# Shaping a minibinder for an Escherichia chaperone

The target is a molecular chaperone from Escherichia.

Target sequence: MEDIIDNVCKILDVPSIDPDEQGIVFDDDVLIYIERDSDTVGLFSPFCALPENINDIIYALSLNYSDKVYLTTDNEGGSLIARLDLSTIYEYEDISAHVEYFVMRVRWLKEIFARRMLGGGI

Starting binder sequence: MRRKHTLVPDLTGDDAERYIAELRERREETRRRAEETGDEESGAIAIANIDAMIGWLERELRRRQ

Co-folded model of the target and the binder:
Amino acid sequence: MEDIIDNVCKILDVPSIDPDEQGIVFDDDVLIYIERDSDTVGLFSPFCALPENINDIIYALSLNYSDKVYLTTDNEGGSLIARLDLSTIYEYEDISAHVEYFVMRVRWLKEIFARRMLGGGI
Amino acid sequence: MRRKHTLVPDLTGDDAERYIAELRERREETRRRAEETGDEESGAIAIANIDAMIGWLERELRRRQ
């Protein structure tokens, strides 16, 4: 567990003291945080505003059954959150590949949801 | 990682408001650039992405303050 968080911090170039308080921005607009507790380590990204259209919410839910990056909302803030669990990924190169995939997946999610929201009006 | 990245300032510190102001400045520059180049769709997408990040950071700042 501690080796996983240390490697994630190295890959993301963040301090290992309180790493879950440090936001990292890729590509000028992909915001990522480290999420941890005593049993888990992961990444999350608030990648867009919570959609007002229920069909976009249903679409977000539909993405959850086919990919390791899964979507939630935040409790109160009105964002969609992408999440990736890293708790079982021990090798540095595997962690690095998962982090890279997460950033790329979030880029895709941002584009898809931005396009749906721009094109989804009547 | 070969991607360039930046770090968000500590949201419990004084630098958070300055960072958000810089994001608002980047938003305005993005809007102006889109008008100059005529790239309206790309500009709207980029602005939406910046706005989502500002919205999240402002909510987190208030929650942690």

All structures and effects described here are computed predictions, unverified by measurement.

## The binder's strand and helices

Q: Binder Leu7, in the strand, rests against target Gln22 and Ile24, while Glu60, in helix 2, has no steady partner. If we make Leu7→Arg + Glu60→Gln, do we lose predicted affinity?

A: No, predicted affinity stays about the same, and the starting design remains the parent, the best design so far. Arg7 touches target Pro15 and hydrogen-bonds to Gln22, which may offset the lost hydrophobic contact.

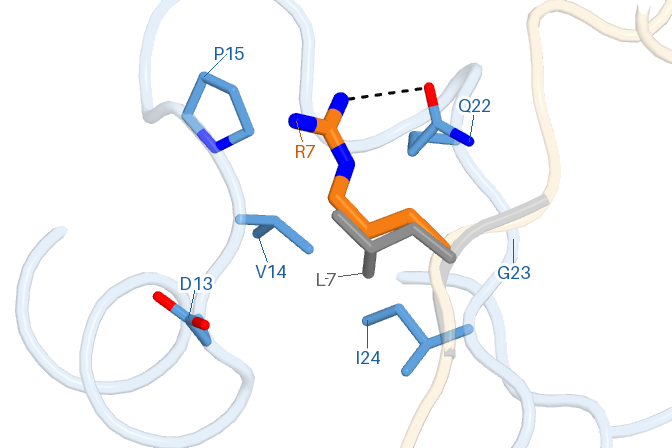
Leu7→Arg near target Pro15, Gln22 and Ile24, with the old side chain gray, the new one orange and target residues blue. These views use one predicted model apiece and draw its polar contacts as dashes; only those that persist from model to model count as bonds in the text.

Q: In binder helix 2, Glu41 forms a salt bridge with target Arg115, and Arg59 hydrogen-bonds to target Ser79. Is Glu41→Lys + Arg59→Asn expected to enhance affinity, reduce it or be neutral?

A: It greatly reduces predicted affinity. Lys41 puts a positive charge beside target Arg115, and the shorter Asn59 finds no steady partner. Both the repulsion and the missing hydrogen bond could contribute.

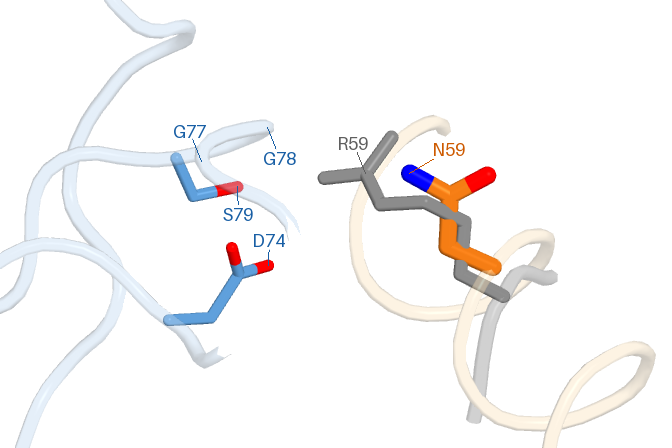
Arg59→Asn beside target Asp74, Gly78 and Ser79.

Q: Binder Ala52, in helix 2, sits against target Cys48, and Arg64 grazes target Glu21. What is the binding verdict on Ala52→Gln + Arg64→Tyr?

A: Unfavorable: predicted binding is much weaker. The mutant cannot be placed reliably, so no contacts explain the loss. Glutamine may be too large for the alanine's space.

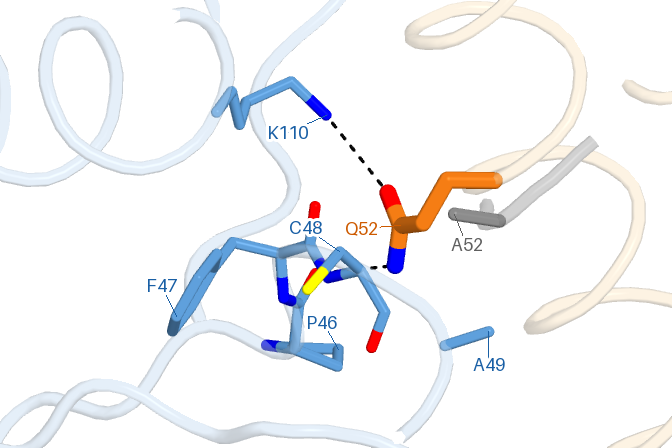
Ala52→Gln beside target Pro46, Phe47 and Cys48.

Q: Binder Tyr19, in helix 1, only brushes target Val25. We need a binder at least as good as the parent. Does Tyr19→Ile clear that bar?

A: No, it is predicted to fall far short, with no dependable bound arrangement. So light a contact hardly explains this. Tyrosine may also support the binder's own fold in a way that β-branched isoleucine cannot.

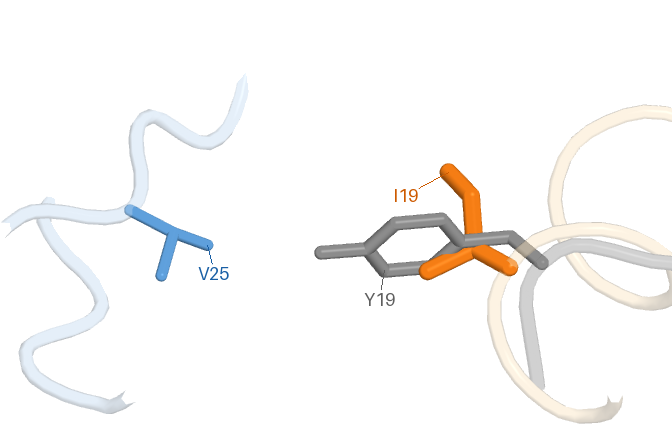
Tyr19→Ile near target Val25, with the mutant laid onto the parent's pose.

Q: In binder helix 2, Asn49 hydrogen-bonds to target Asp29 and touches Lys110, while Ala52 meets target Cys48. How does Asn49→Tyr + Ala52→Val look for binding?

A: Poor; modelled binding deteriorates. Tyr49 contacts target Asp29, Val30, Phe47 and Lys110 and hydrogen-bonds to the Leu31 backbone. Val52 spreads over target Pro46, Phe47 and Cys48. However, the Asp29 hydrogen bond disappears, and binder Met1 leaves target Phe26, Val99 and Glu100. The added bulk may disturb how the binder sits.

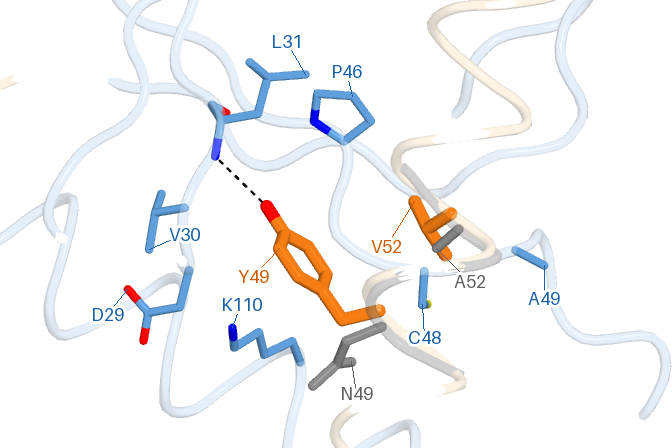
Asn49→Tyr + Ala52→Val among target Asp29, Leu31, Cys48 and Lys110.

Q: Binder Leu7 lies against target Gln22 and Ile24, while Leu11, in the loop after the strand, and Glu60 lack steady partners. How would Leu7→Arg + Leu11→Asn + Glu60→Gln change engagement with the target?

A: Predicted engagement is essentially unchanged, and the parent stays. Arg7 touches target Val14, Pro15 and Gln22, and Asn11 skims target Glu21 and Tyr33. Losses elsewhere, including binder Arg3's salt bridge to target Glu100, may cancel any gain.

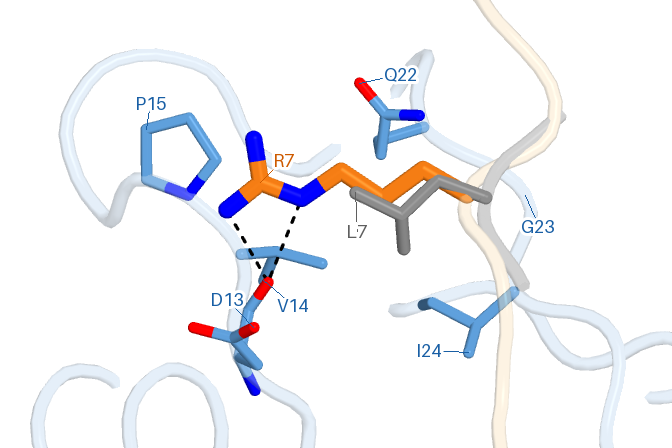
Leu7→Arg beside target Val14, Pro15 and Gln22.

Q: Binder Tyr19 and Arg64 lightly touch target Val25 and Glu21 respectively, and Arg59 hydrogen-bonds to target Ser79. If we make Tyr19→Phe + Arg59→Gln + Arg64→Pro, do we lose affinity?

A: Yes, predicted affinity falls sharply, and no trustworthy complex emerges. Removing tyrosine's hydroxyl, losing arginine's reach and putting proline into a helix could each play a part.

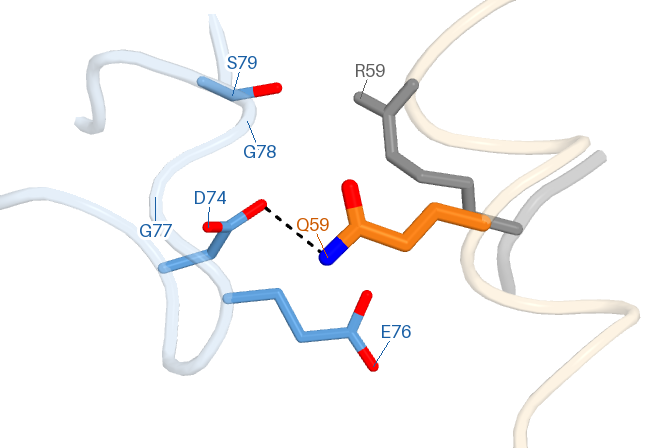
Arg59→Gln near target Asp74, Glu76 and Ser79.

## The strand and its neighbors

Q: Binder Lys4, in the N-terminal loop, grazes target Val25, Phe26 and Asp27. Pro9, in the strand, makes no steady contact. Is Lys4→Arg + Pro9→Ile affinity-enhancing, affinity-reducing or neutral?

A: It is predicted to be affinity-enhancing, and this mutant becomes the parent. Arg4 lies against target Asp27, while Ile9 touches target Val25 and forms a backbone hydrogen bond with Gly23.

The strand pairing shifts by one residue: target Val25 and Gly23 now pair with binder positions 7 and 9 instead of 6 and 8. Isoleucine supplies the backbone NH that proline lacks, which plausibly permits this, although neither mutation is tested alone.

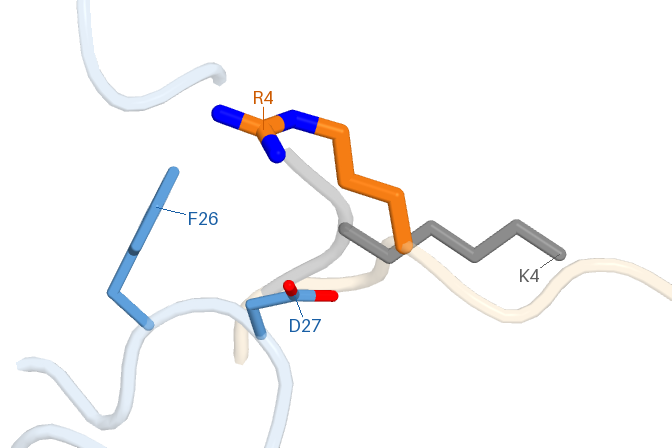
Lys4→Arg beside target Phe26 and Asp27.

Q: Binder Val8 now nestles among target Val14, Pro15, Ile17 and Gln22, and Glu60 brushes target Tyr33. What is the binding verdict on Val8→Thr + Glu60→Leu?

A: Unfavorable: computed binding is far weaker, and the binder's placement is uncertain. Threonine has valine's shape but brings a hydroxyl into a largely hydrophobic patch, a possible cost. Leu60 may also contribute.

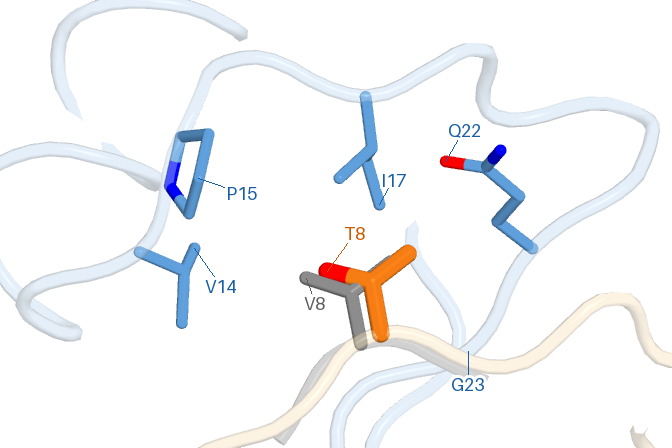
Val8→Thr among target Val14, Pro15, Ile17 and Gln22.

Q: In this parent, binder Tyr19 leans against target Val25. Does Tyr19→Met at least match the parent?

A: No, its predicted binding falls far short, without a reliable complex. Flexible methionine fares like branched isoleucine, suggesting that hydrophobicity alone cannot replace tyrosine here.

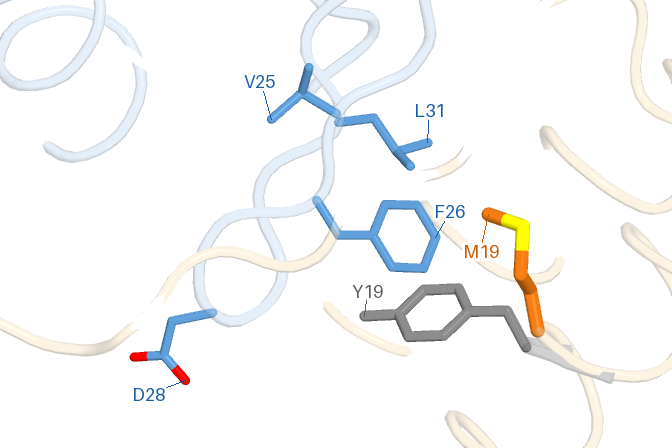
Tyr19→Met near target Val25, Asp28 and Leu31.

Q: Binder Asp10, in the strand, lies near the similarly charged target Glu21, and Leu57, in helix 2, contacts target Leu31. How does Asp10→Glu + Leu57→Ile look for binding?

A: Very poor; predicted binding deteriorates greatly, leaving no dependable contacts to interpret. Glutamate keeps the unfavorable charge, and β-branched isoleucine may suit the helix less well than leucine.

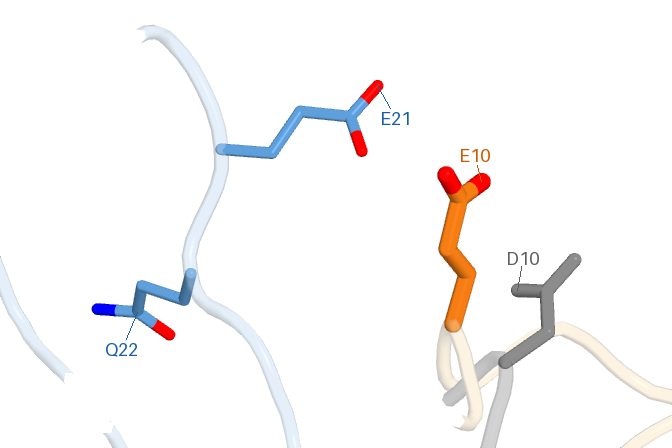
Asp10→Glu beside target Glu21 and Gln22.

## The helix faces and the strand's flank

Q: Binder Leu11 pairs its backbone with target Glu21 and touches Glu21, Gln22 and Tyr33. In helix 2, Ala44 meets target Leu118 and Ala52 meets target Cys48. How would Leu11→Ala + Ala44→Val + Ala52→Gly change engagement?

A: It greatly weakens modelled engagement. Ala11 keeps only the backbone bond, Val44 still touches target Leu118, and Gly52 loses steady contact. Lost packing at positions 11 and 52 is a likely cause, and glycine may also loosen the helix.

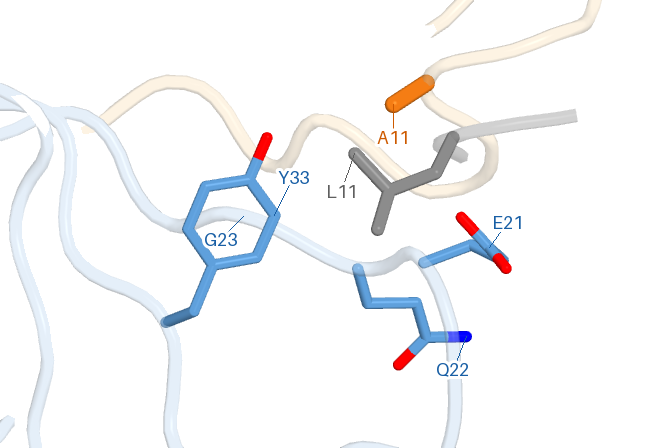
Leu11→Ala near target Glu21, Gln22 and Tyr33.

Q: Binder Leu7 pairs its backbone with target Val25, Arg26 in helix 1 hydrogen-bonds to the target Asp28 backbone, and Glu60 skims target Tyr33. If we make Leu7→Tyr + Arg26→Phe + Glu60→Ala, do we lose affinity?

A: Yes, predicted affinity drops steeply. Tyr7 keeps the backbone bond and adds packing against target Val25, but Phe26 and Ala60 have no steady partners. Removing arginine from beside an acidic target loop is a plausible cause, though it is not isolated.

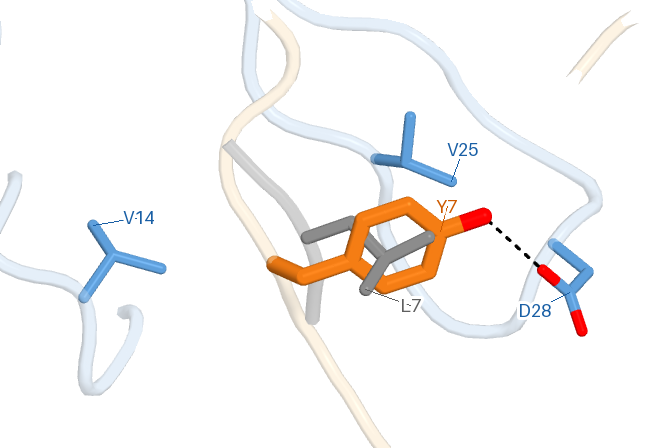
Leu7→Tyr near target Val14, Val25 and Asp28.

Q: Binder Ala48, in helix 2, just reaches target Ala114. Does Ala48→Trp count as affinity-enhancing, affinity-reducing or neutral?

A: Affinity-reducing, according to the prediction. Trp48 lies across target Ala114, Met117 and Leu118, so the contacts do not explain the decline. The large ring may be hard to accommodate without strain.

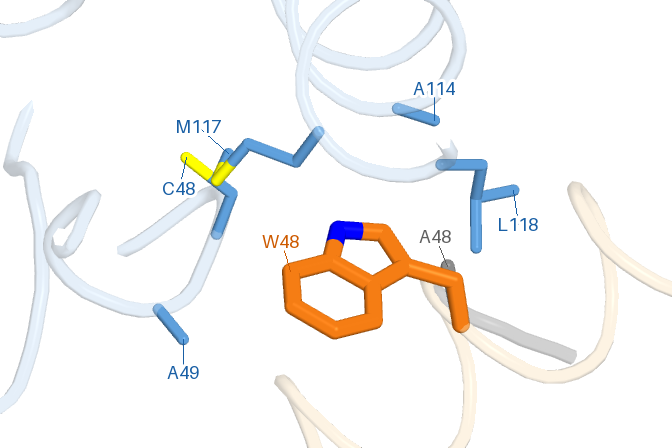
Ala48→Trp beside target Ala114, Met117 and Leu118.

## The loops at either end of the strand

Q: Binder Arg3 grazes target Asp27. His5 pairs its backbone with that residue, and touches and hydrogen-bonds to target Asp28. Tyr19 rests on target Val25. Is Arg3→Tyr + His5→Tyr + Tyr19→Gln at least as good as the parent?

A: No, it is predicted to be far worse, with no credible bound structure. The single mutants at position 19 make losing that tyrosine a likely cause, but the loop mutations could add to it.

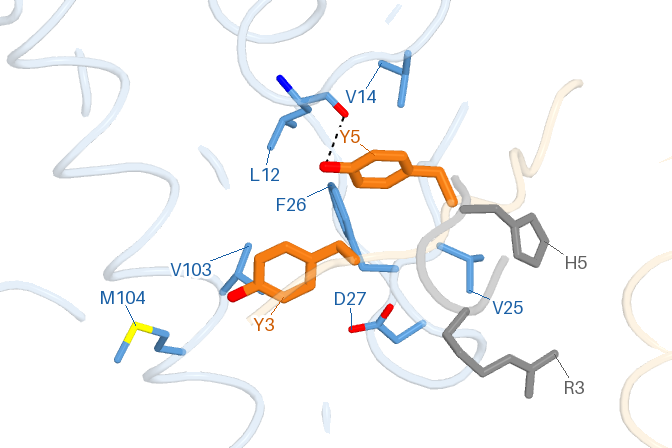
Arg3→Tyr + His5→Tyr near target Leu12, Phe26, Asp27 and Val103.

Q: Binder His5, just before the strand, engages target Asp27 and Asp28. How does His5→Arg alone look for binding?

A: Promising: predicted binding improves, and this mutant becomes the parent. Arg5 keeps the backbone bond to target Asp27 and adds backbone pairing and a salt bridge with Asp28. Binder Arg26 also gains a salt bridge to target Asp28, and binder Asp10 hydrogen-bonds to target Gln22. Arginine's dependable positive charge probably suits this acidic loop better than mostly neutral histidine.

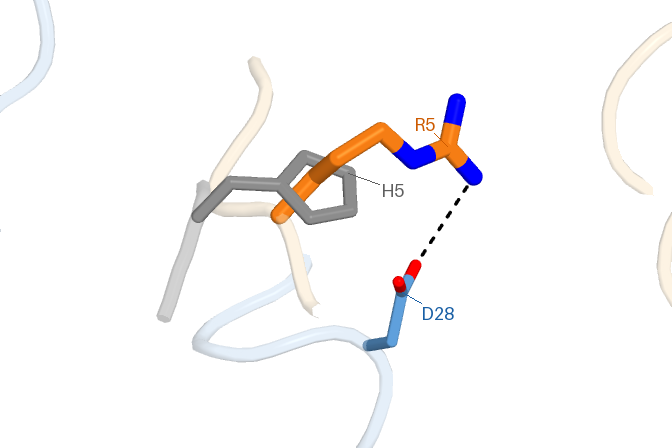
His5→Arg beside target Asp28.

Q: Binder Thr12, in the loop after the strand, brushes target Glu21. Tyr19 contacts target Val25, and Glu60 grazes target Tyr33. How would Thr12→Met + Tyr19→Trp + Glu60→Thr change engagement?

A: It severely weakens predicted engagement, and the binder has no reliable placement. Tryptophan may be too bulky for tyrosine's site, although the accompanying mutations cloud that reading.

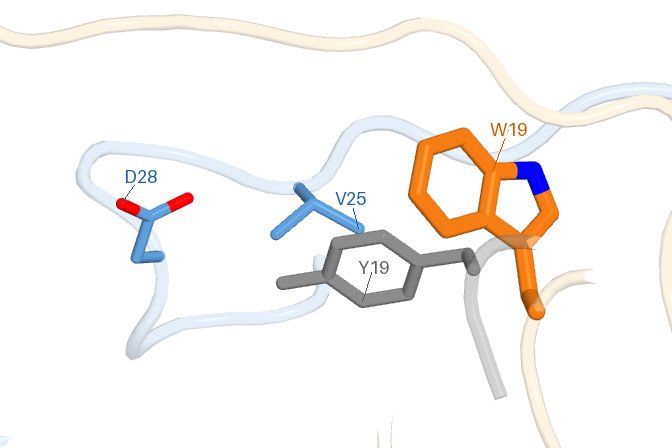
Tyr19→Trp near target Val25 and Asp28.

Q: Binder Leu7 and Leu11 pair their backbones with target Val25 and Glu21 respectively, and Leu11 also touches target Gln22 and Tyr33. Met53, in helix 2, skims target Asp29, Leu31 and Lys110. If we make Leu7→Tyr + Leu11→Asn + Met53→Asp, do we lose affinity?

A: No, we gain predicted affinity, and all three mutations carry forward. Both backbone pairings survive. Tyr7 adds packing against target Val25, and Asn11 adds hydrogen bonds to the target backbone at Glu21 and Gly23. Asp53 touches target Leu31 and forms a salt bridge with Lys110.

No single mutation can take the credit. Asn11 makes only glancing contact in the earlier mutant, so its new bonds may depend on the shifted strand. Tyr7's presence here also suggests that its earlier companions, Phe26 and Ala60, account for that mutant's loss.

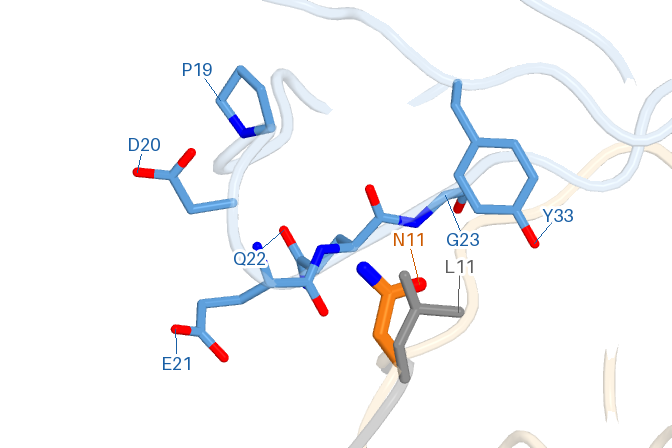
Leu11→Asn beside target Glu21, Gln22 and Gly23.

## What this target wants from a binder

The best design carries Lys4→Arg + His5→Arg + Leu7→Tyr + Pro9→Ile + Leu11→Asn + Met53→Asp. It is predicted to bind far better than the start, with a confidently modelled interface.

Final binder sequence: MRRRRTYVIDNTGDDAERYIAELRERREETRRRAEETGDEESGAIAIANIDADIGWLERELRRRQ

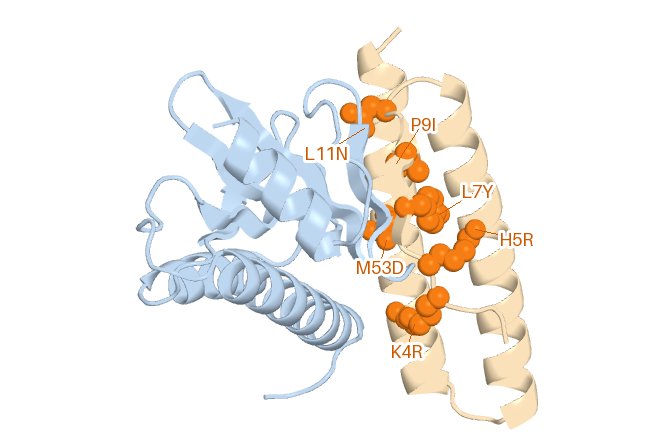
The whole final complex, with the target pale blue, the binder pale orange and side chains that differ from the start as orange spheres.

The predictions favor a binder whose backbone pairs with target Asp27, Val25, Gly23 and Glu21 through positions 5, 7, 9 and 11. Along this stretch, Tyr7 and Ile9 cover target Val25, Val8 fills the hydrophobic patch at target Val14 and Ile17, and Asn11 supplies further hydrogen bonds.

They also favor complementary charges: binder arginines at 4, 5 and 26 facing target Asp27 to Asp29, Glu41 facing target Arg115, Asp53 facing target Lys110, and Arg59 reaching target Asp74 and Ser79.

On the helices, the favored design keeps Tyr19 and small alanines at 48 and 52. Binder Trp56 lies against target Tyr33, Phe44, Pro46 and Ile81, and Ile45 against target Ala114 and Arg115, though neither is tested by mutation.

The predictions argue against replacing Tyr19 or putting tryptophan at 48. Less directly, combined mutants suggest avoiding proline at 9, a polar residue at 8, positive charge at 41, a larger or smaller residue at 52, and the loss of Arg26 or Arg59.